# Side chains at a minibinder's interface with the MUG56 PH domain

A phenylalanine on a β-strand is the landmark of this site on the PH domain of MUG56, a forespore membrane adapter protein from Schizosaccharomyces pombe. The binder is a helical protein of 74 residues.

Target sequence: PTPVEGYLIRLTSSTGRKTRYGRMFHKELYFAIFNNFLFAIQPDSVLPLSMLSKSLNLDDKLPFLSNNENDKYVYEFDPFKIANCRASGLNETIDSSVRESFLLLLQAERKRELDMLTIADSFLDLSRVESVCPVEDVEERNIFEITMTNGMKLVFQSYCERTRNLWINKITEVAS

Starting binder: MSLYDFRDAFIEAAEQGTEEGKKIKKLWITLLVLRGFLPDDSEDLRIIEAFVKGEISVEEAQARLDAILEELRQ

Predicted starting complex, target first:
């Protein structure tokens, strides 16, 4: 399945505590699903996936890739989008210059992923998820809750409803 | 031997909040990352096995996993 990562606001501590000294937890972090784990990374330590081609000066060489974010808080990337290359008016095969640029991007994505995940603050074992459900709240929107098999509940807020639903669907898929 | 053979013990240790628990947490994160990039019978699992058996320290295990991680960054 396509990897999913992006910014979420965590409304609990990393262990499910909802308040400390009467105050609600409210912390923006960068989350990435990798190898059945949900990693939490400090947001200013991350190069978001959508910015990778720009950081490599490849935007001009690969303009036909979907670098536009329709939702900056959930990122999916497949550097081997042959159909996109064909749909963008390239010949039936990717020429050597475009293929070389894809390989550079793939290598950079591997390195970015390694760097990002190894500095994670915490992780959640998705094999131990009991349920992931949207939460309807009078004052807060785009909330979902992960319930772990041991009863721990973690609550997250996305920046739009579509992003919330994408996270719910992906976590459910990985958990099953 | 798989990652899941040790996960309960390492998750419990990672939640301690002590300095030793923090080292174990970092060791686990490094291993979790390596498992996504290395074949199932690779050195990283043997290193963790040695640590769990008490044959090497958490510091030695971390240093050896970091060396593998650095090779992958190339």
């Amino acid at each position: 399945p396509t990897p999913v990562e992006g910014y979420l606001i965590r409304l609990t501590s990393s262990t499910g505590r909802k308040t400390r000294y009467g105050r609600m937890f409210h912390k923006e972090l960068y989350f990435a699903i990798f190898n059945n784990f949900l990693f939490a990374i400090q947001p200013d330590s991350v190069l978001p996936l959508s910015m990778l081609s720009k950081s490599l000066n490849l935007d001009d060489k690969l303009p036909f890739l979907s670098n536009n974010e329709n939702d900056k808080y959930v990122y999916e990337f497949d550097p081997f989008k042959i159909a996109n290359c064909r749909a963008s008016g390239l010949n039936e095969t990717i020429d050597s210059s475009v293929r070389e640029s894809f390989l550079l991007l793939l290598q950079a994505e591997r390195k970015r992923e390694l760097d990002m995940l190894t500095i994670a603050d915490s992780f959640l074992d998705l094999s131990r998820v009991e349920s992931v459900c949207p939460v309807e709240d009078v004052e807060e929107r785009n909330i979902f809750e992960i319930t772990m098999t041991n009863g721990m509940k973690l609550v997250f807020q996305s920046y739009c409803e579509r992003t919330r639903n994408l996270w719910i669907n992906k976590i459910t898929e990985v958990a099953s | 031997m798989s990652l899941y053979d040790f996960r309960d013990a390492f998750i419990e240790a990672a939640e301690q909040g002590t300095e030793e628990g923090k080292k174990i947490k970092k060791l686990w994160i490094t291993l979790l990352v390596l498992r996504g990039f290395l074949p199932d019978d690779s050195e990283d699992l043997r290193i963790i096995e040695a640590f769990v058996k008490g044959e090497i320290s958490v510091e030695e295990a971390q240093a050896r996993l970091d060396a593998i991680l650095e090779e992958l960054r190339q």

That landmark is target Phe123, joined on the strands by Phe34, Phe37 and Phe39. The target also presents a helix bearing Leu114, Asp115, Leu117 and Thr118, a loop containing Asn35, and a polar edge formed by Asp125, Ser127 and Arg128.

All structures and binding outcomes here come from computational prediction, not measurement. Each trial alters the incumbent, the best binder so far, and is judged against it.

## The polar edge and the aromatic face

Let's talk about trial 1, I11Q, in helix 1, where binder Ile11 rests against target Phe123. The change is predicted to help binding and is carried forward. The glutamine leaves the ring and only grazes target Arg128, so this position may suit a polar group, though no strong new contact explains the gain.

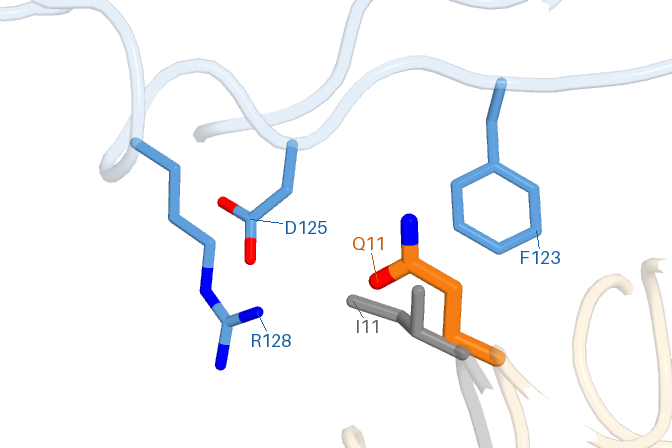
I11Q, with the old side chain gray, the new one orange, and target Phe123, Asp125 and Arg128 blue. Throughout, dashed lines are the polar contacts of just the one model drawn; the discussion ignores those that don't recur across predictions.

Trial 2 combines D8A, I29M and F37Q. Binder Asp8 forms a salt bridge with target Arg128. In helix 2, binder Ile29 lies against target Ala120 and Phe123, and binder Phe37 against target Phe34 and Leu114. Our model estimates that the set greatly diminishes binding, so the incumbent stays. No reliable bound arrangement emerges. Losing a charge pair and an aromatic contact together could explain this, but no single change can be blamed.

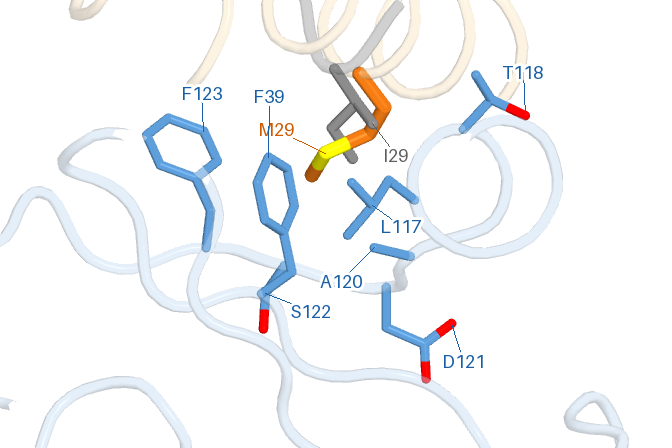
I29M among target residues including Thr118, Ala120 and Phe123.

## Along the target helix

Trial 3 pairs V33T with R73D. Binder Val33 sits against target Leu117 and Thr118, while binder Arg73, in helix 4, forms a salt bridge with target Asp115. Our calculations indicate that the pair strongly disfavors complex formation, and it is dropped. The binder cannot be placed with confidence. Either change could contribute, since one puts a hydroxyl into a nonpolar contact and the other sets an acid opposite an acid.

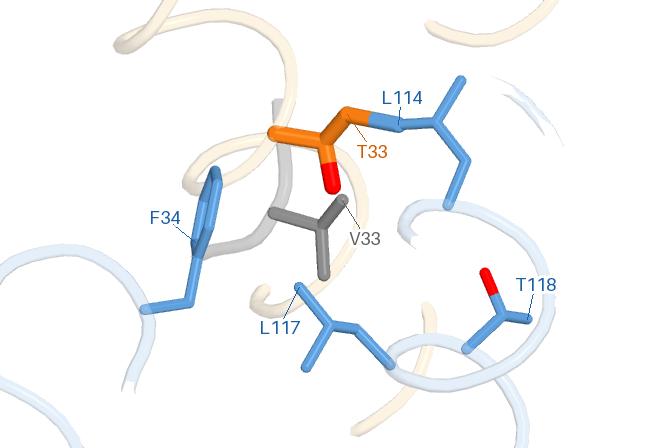
V33T with target Phe34, Leu114, Leu117 and Thr118.

Trial 4 is F37R, replacing the binder ring that meets target Phe34 and Leu114. It is predicted to hurt binding, and the ring stays. Arginine reaches both partners and adds a salt bridge to target Glu113, which apparently does not repay the cost of bringing a charge onto a hydrophobic patch.

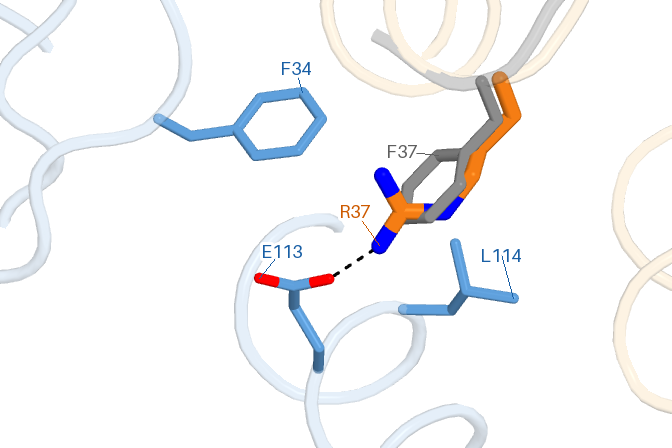
F37R with target Phe34, Glu113 and Leu114.

Trial 5 makes V33L and R35H. Binder Val33 contacts target Leu117 and Thr118, whereas binder Arg35 only brushes target Asn35. Our model estimates much weaker binding, and neither change is kept. The modelled complex is too uncertain to read, and this trial alone cannot separate the two effects.

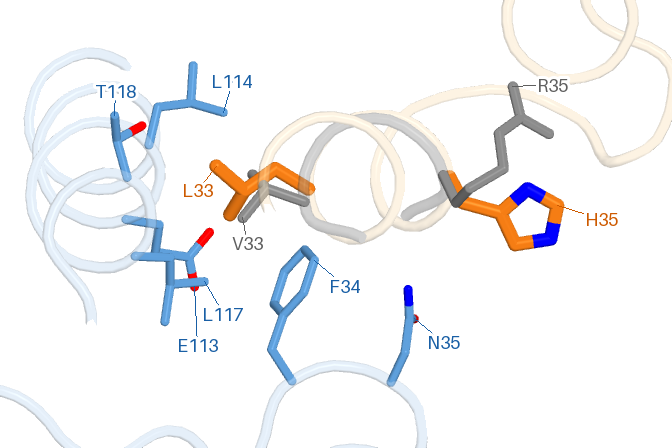
V33L and R35H with target residues including Asn35, Leu117 and Thr118.

Trial 6, R73H, alters the binder's salt bridge partner for target Asp115. Our calculations indicate that it disfavors complex formation, so arginine remains. Histidine hydrogen bonds to target Asp115 and leans on Leu114, but a shorter, mostly neutral side chain probably complements the acid less well.

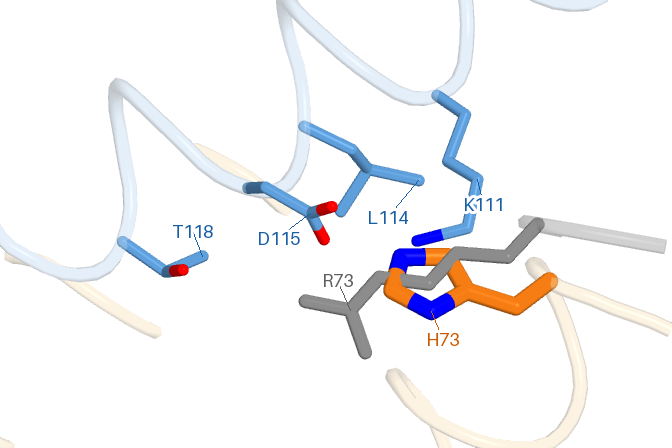
R73H with target Lys111, Leu114, Asp115 and Thr118.

Let's talk about trial 7, V33S with F37Y. The binder's valine touches target Leu117 and Thr118, and its phenylalanine touches target Phe34 and Leu114. The pair is predicted to hurt binding badly and is set aside. There is no dependable complex to inspect. Both changes bring hydroxyls to largely nonpolar surfaces, where shedding water may be costly.

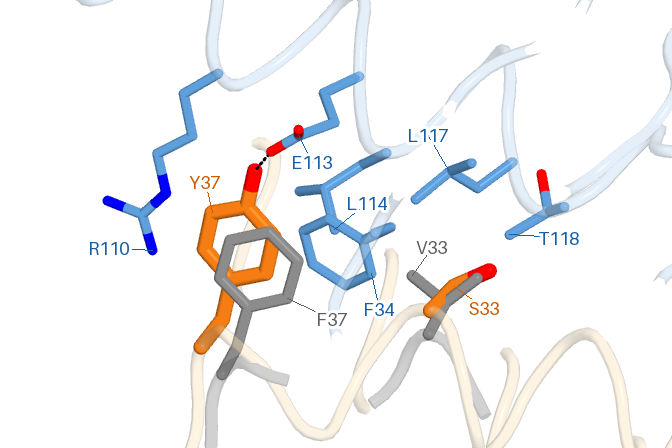
F37Y and V33S with target residues including Phe34, Leu114 and Leu117.

Trial 8 makes V33L alone, at the binder's contact with target Leu117 and Thr118. Our model estimates a large loss of binding, and valine stays. With no trustworthy placement of the binder, the reason is an inference: leucine is also hydrophobic, but it branches farther from the backbone and may not fit. This change would be enough to account for trial 5.

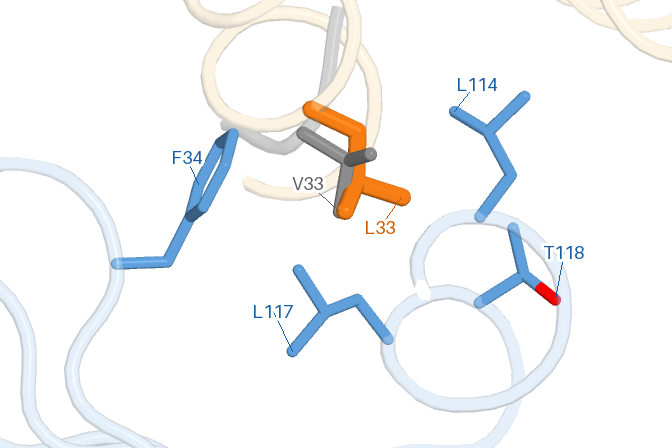
V33L with target Phe34, Leu114, Leu117 and Thr118.

Trial 9 is L72K, where binder Leu72 just reaches target Arg110 and Leu114. Our calculations indicate that it is roughly neutral toward complex formation, and the incumbent stands. The lysine lies near the like charge of target Arg110. Elsewhere, binder Leu69 meets target Leu114, binder Arg73 hydrogen bonds to target Thr118, and binder Ile29 leaves target Ala120. Position 72 seems peripheral enough to tolerate the charge.

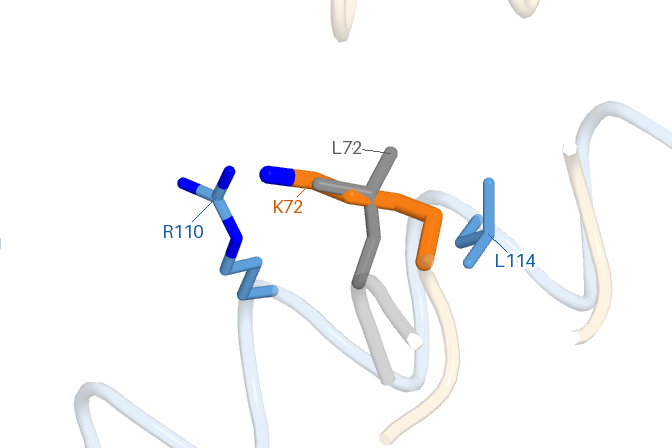
L72K with target Arg110 and Leu114.

## The backbone at the end of the target helix

Trial 10 joins I29R and L32I. Binder Ile29 contacts target Ala120 and Phe123, and binder Leu32 nestles among target Phe37, Phe39 and Phe123. The pair is predicted to help binding, and both changes enter the incumbent.

Binder Arg29 hydrogen bonds to the backbone of target Thr118 and Ala120 while lying against Thr118 and Phe123. Binder Ile32 keeps the aromatic partners and makes a backbone hydrogen bond with target Asn35. Binder Gln11 now hydrogen bonds to target Arg128, and binder Lys25 trades a bond to the backbone of target Asp121 for contact with Phe123. Helix ends often expose carbonyls that a long, positive donor can satisfy, which may matter here, although neither change is tested alone.

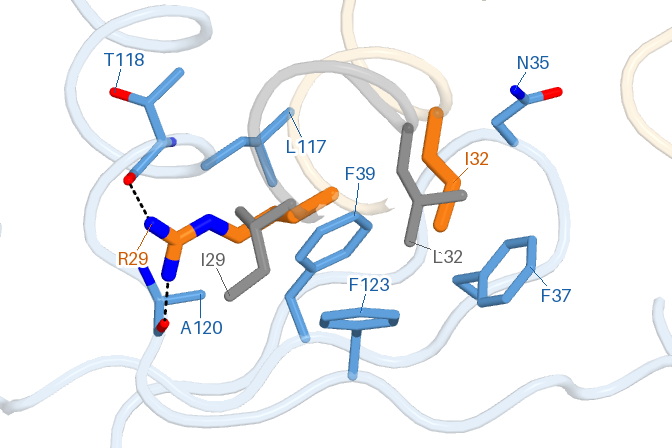
I29R and L32I with target residues including Phe39, Thr118, Ala120 and Phe123.

Trial 11, R29K, replaces the arginine that bonds to the backbone of target Thr118 and Ala120. Our model estimates little change in binding, so arginine is retained. Lysine preserves those bonds and the contact with target Phe123, suggesting that either long cation can do the job.

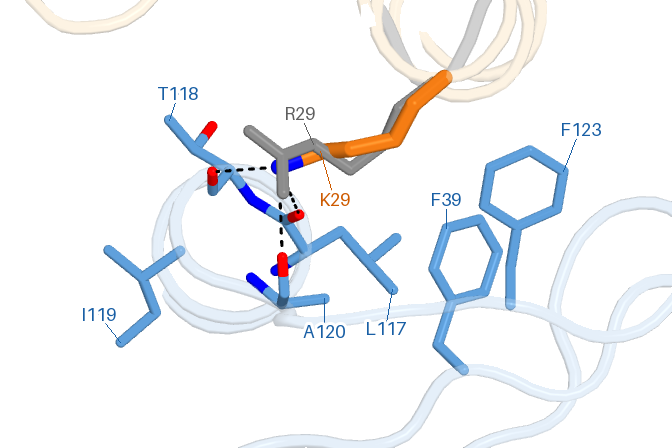
R29K with target residues including Thr118, Ala120 and Phe123.

Trial 12 combines R7H, R29V and R73K. Binder Arg7 forms a salt bridge with target Asp125, hydrogen bonds to Ser127 and lies against the like-charged Arg128. Binder Arg29 holds the target backbone, and binder Arg73 engages target Leu114, Asp115 and Thr118. Our calculations indicate that the set disfavors complex formation, and it is not kept.

The histidine hydrogen bonds to target Asp125 and Arg128. The lysine keeps the bridge to target Asp115 but lacks the bond to Thr118. The valine touches target Thr118 and Phe123 but has no side-chain donor for the backbone, a plausible cost that this trial does not isolate.

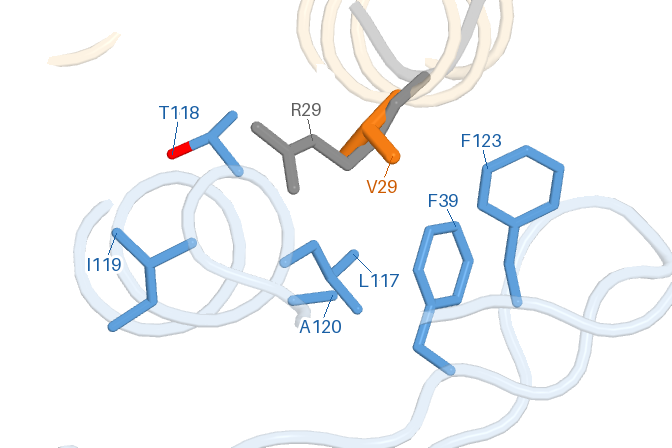
R29V with target residues including Thr118, Ala120 and Phe123.

## The asparagine loop and the polar edge

Trial 13 is R35N, where binder Arg35 makes only glancing contact with target Asn35. It is predicted to help binding greatly and joins the incumbent. The new asparagine hydrogen bonds to target Asn35, and binder Phe37 gains contact with target Arg110. A short amide, able to both donate and accept, probably matches this loop better than a long, flexible cation.

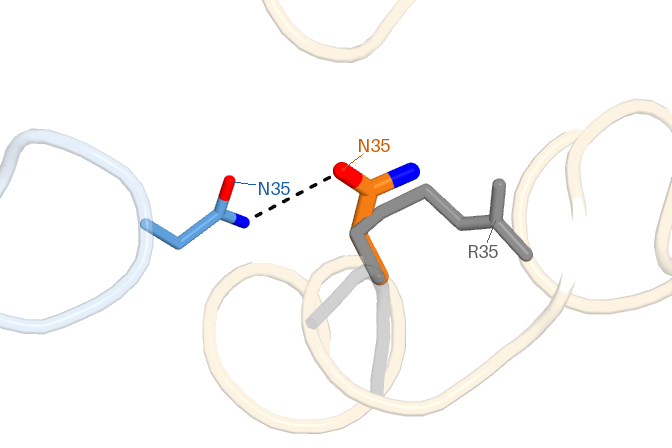
R35N on the binder with target Asn35.

Trial 14 makes R7Q, Q11Y and R29M. Binder Arg7 bonds to target Asp125 and Ser127, binder Gln11 to target Arg128, and binder Arg29 to the backbone of target Thr118 and Ala120. Our model estimates sharply diminished binding, and the incumbent holds.

The new glutamine scarcely reaches target Arg128, while the tyrosine rests on that residue and hydrogen bonds to target Asp125. The methionine meets target Phe39, Ala120 and Phe123 without the backbone bonds, and the link between the two asparagines disappears. The combined loss of polar contacts likely outweighs the new packing.

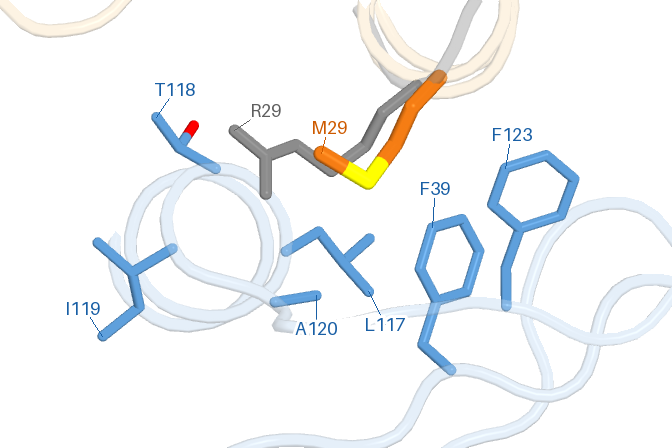
R29M with target residues including Phe39, Ala120 and Phe123.

## Where the target helix meets the strands

Trial 15 is V33I, with binder Val33 now lying against target Phe39 and Leu117. Our calculations indicate an essentially neutral effect on complex formation, so valine stays. Isoleucine keeps both contacts and adds target Thr118, while binder Arg29 loses its packing against target Thr118 and Ile119. Isoleucine is the same size as leucine but branches at the β-carbon like valine, which suggests that shape matters here, although leucine is tested in an earlier incumbent.

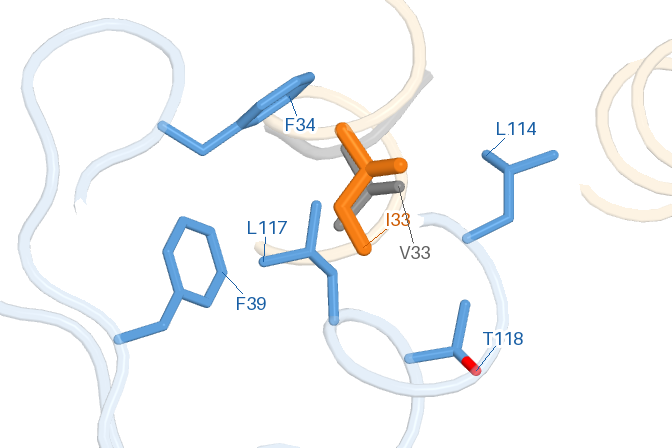
V33I with target residues including Phe39, Leu117 and Thr118.

Trial 16 combines R7D, F37I and L69K. Binder Arg7 bonds to target Asp125 and Ser127 beside Arg128. Binder Phe37 contacts target Phe34, Arg110, Glu113 and Leu114, and binder Leu69 rests on target Leu114 and Thr118. The set is predicted to help binding, and all three changes are kept.

The aspartate forms a salt bridge with target Arg128, though it sits near the like charge of Asp125, and binder Asp8 and Gln11 lose their bonds to that arginine. The isoleucine still covers target Phe34 and Leu114. The lysine preserves the leucine's contacts and adds a hydrogen bond to target Thr118. New polar contacts on top of retained packing may explain the gain, but the credit cannot be divided.

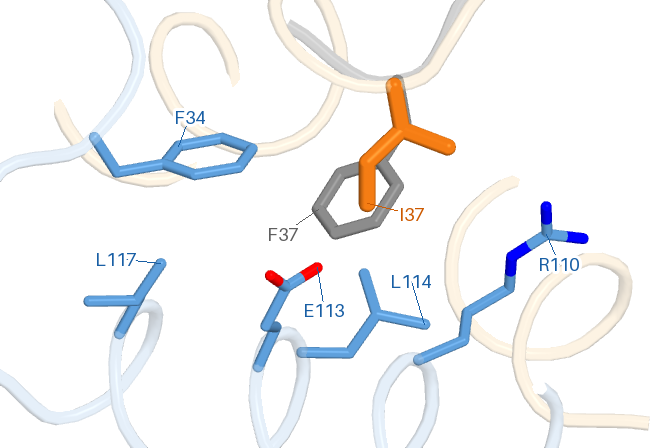
F37I with target residues including Phe34, Glu113 and Leu114.

## The whole interface

The best design overall is that of trial 16, with far better predicted binding than the start. It carries R7D, I11Q, I29R, L32I, R35N, F37I and L69K.

Final binder: MSLYDFDDAFQEAAEQGTEEGKKIKKLWRTLIVLNGILPDDSEDLRIIEAFVKGEISVEEAQARLDAIKEELRQ

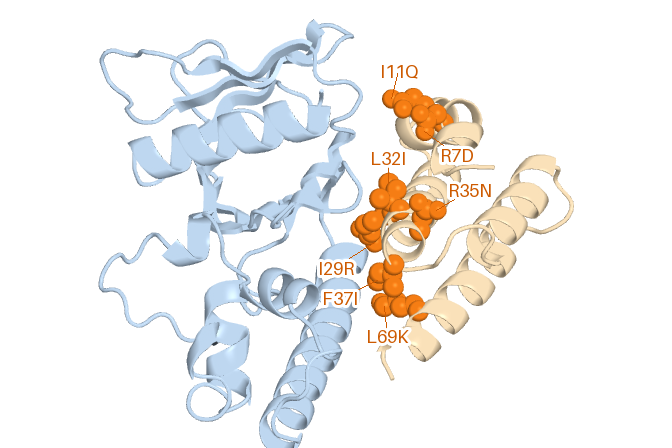
The final complex, with the target pale blue, the binder pale orange and side chains that differ from the start as orange spheres.

The predictions favor a nonpolar center on binder helix 2. That means isoleucine or leucine at position 32 against the target's phenylalanines, valine or isoleucine at 33, and isoleucine or phenylalanine at 37. Around it, they favor arginine or lysine at binder position 29 for the target backbone, asparagine at 35 for target Asn35, and arginine at 73 for target Asp115. Glutamine is preferred to isoleucine at binder position 11, while Asp7 and Lys69 have support only in combination with Ile37.

On the binder, the predictions argue against leucine at 33, arginine at 37 and histidine at 73, each tested alone. With less certainty, because the evidence comes from combined changes, they also discourage hydroxyl or amide side chains at 33 and 37, an acid at 73, and giving up the hydrogen bond donor at 29.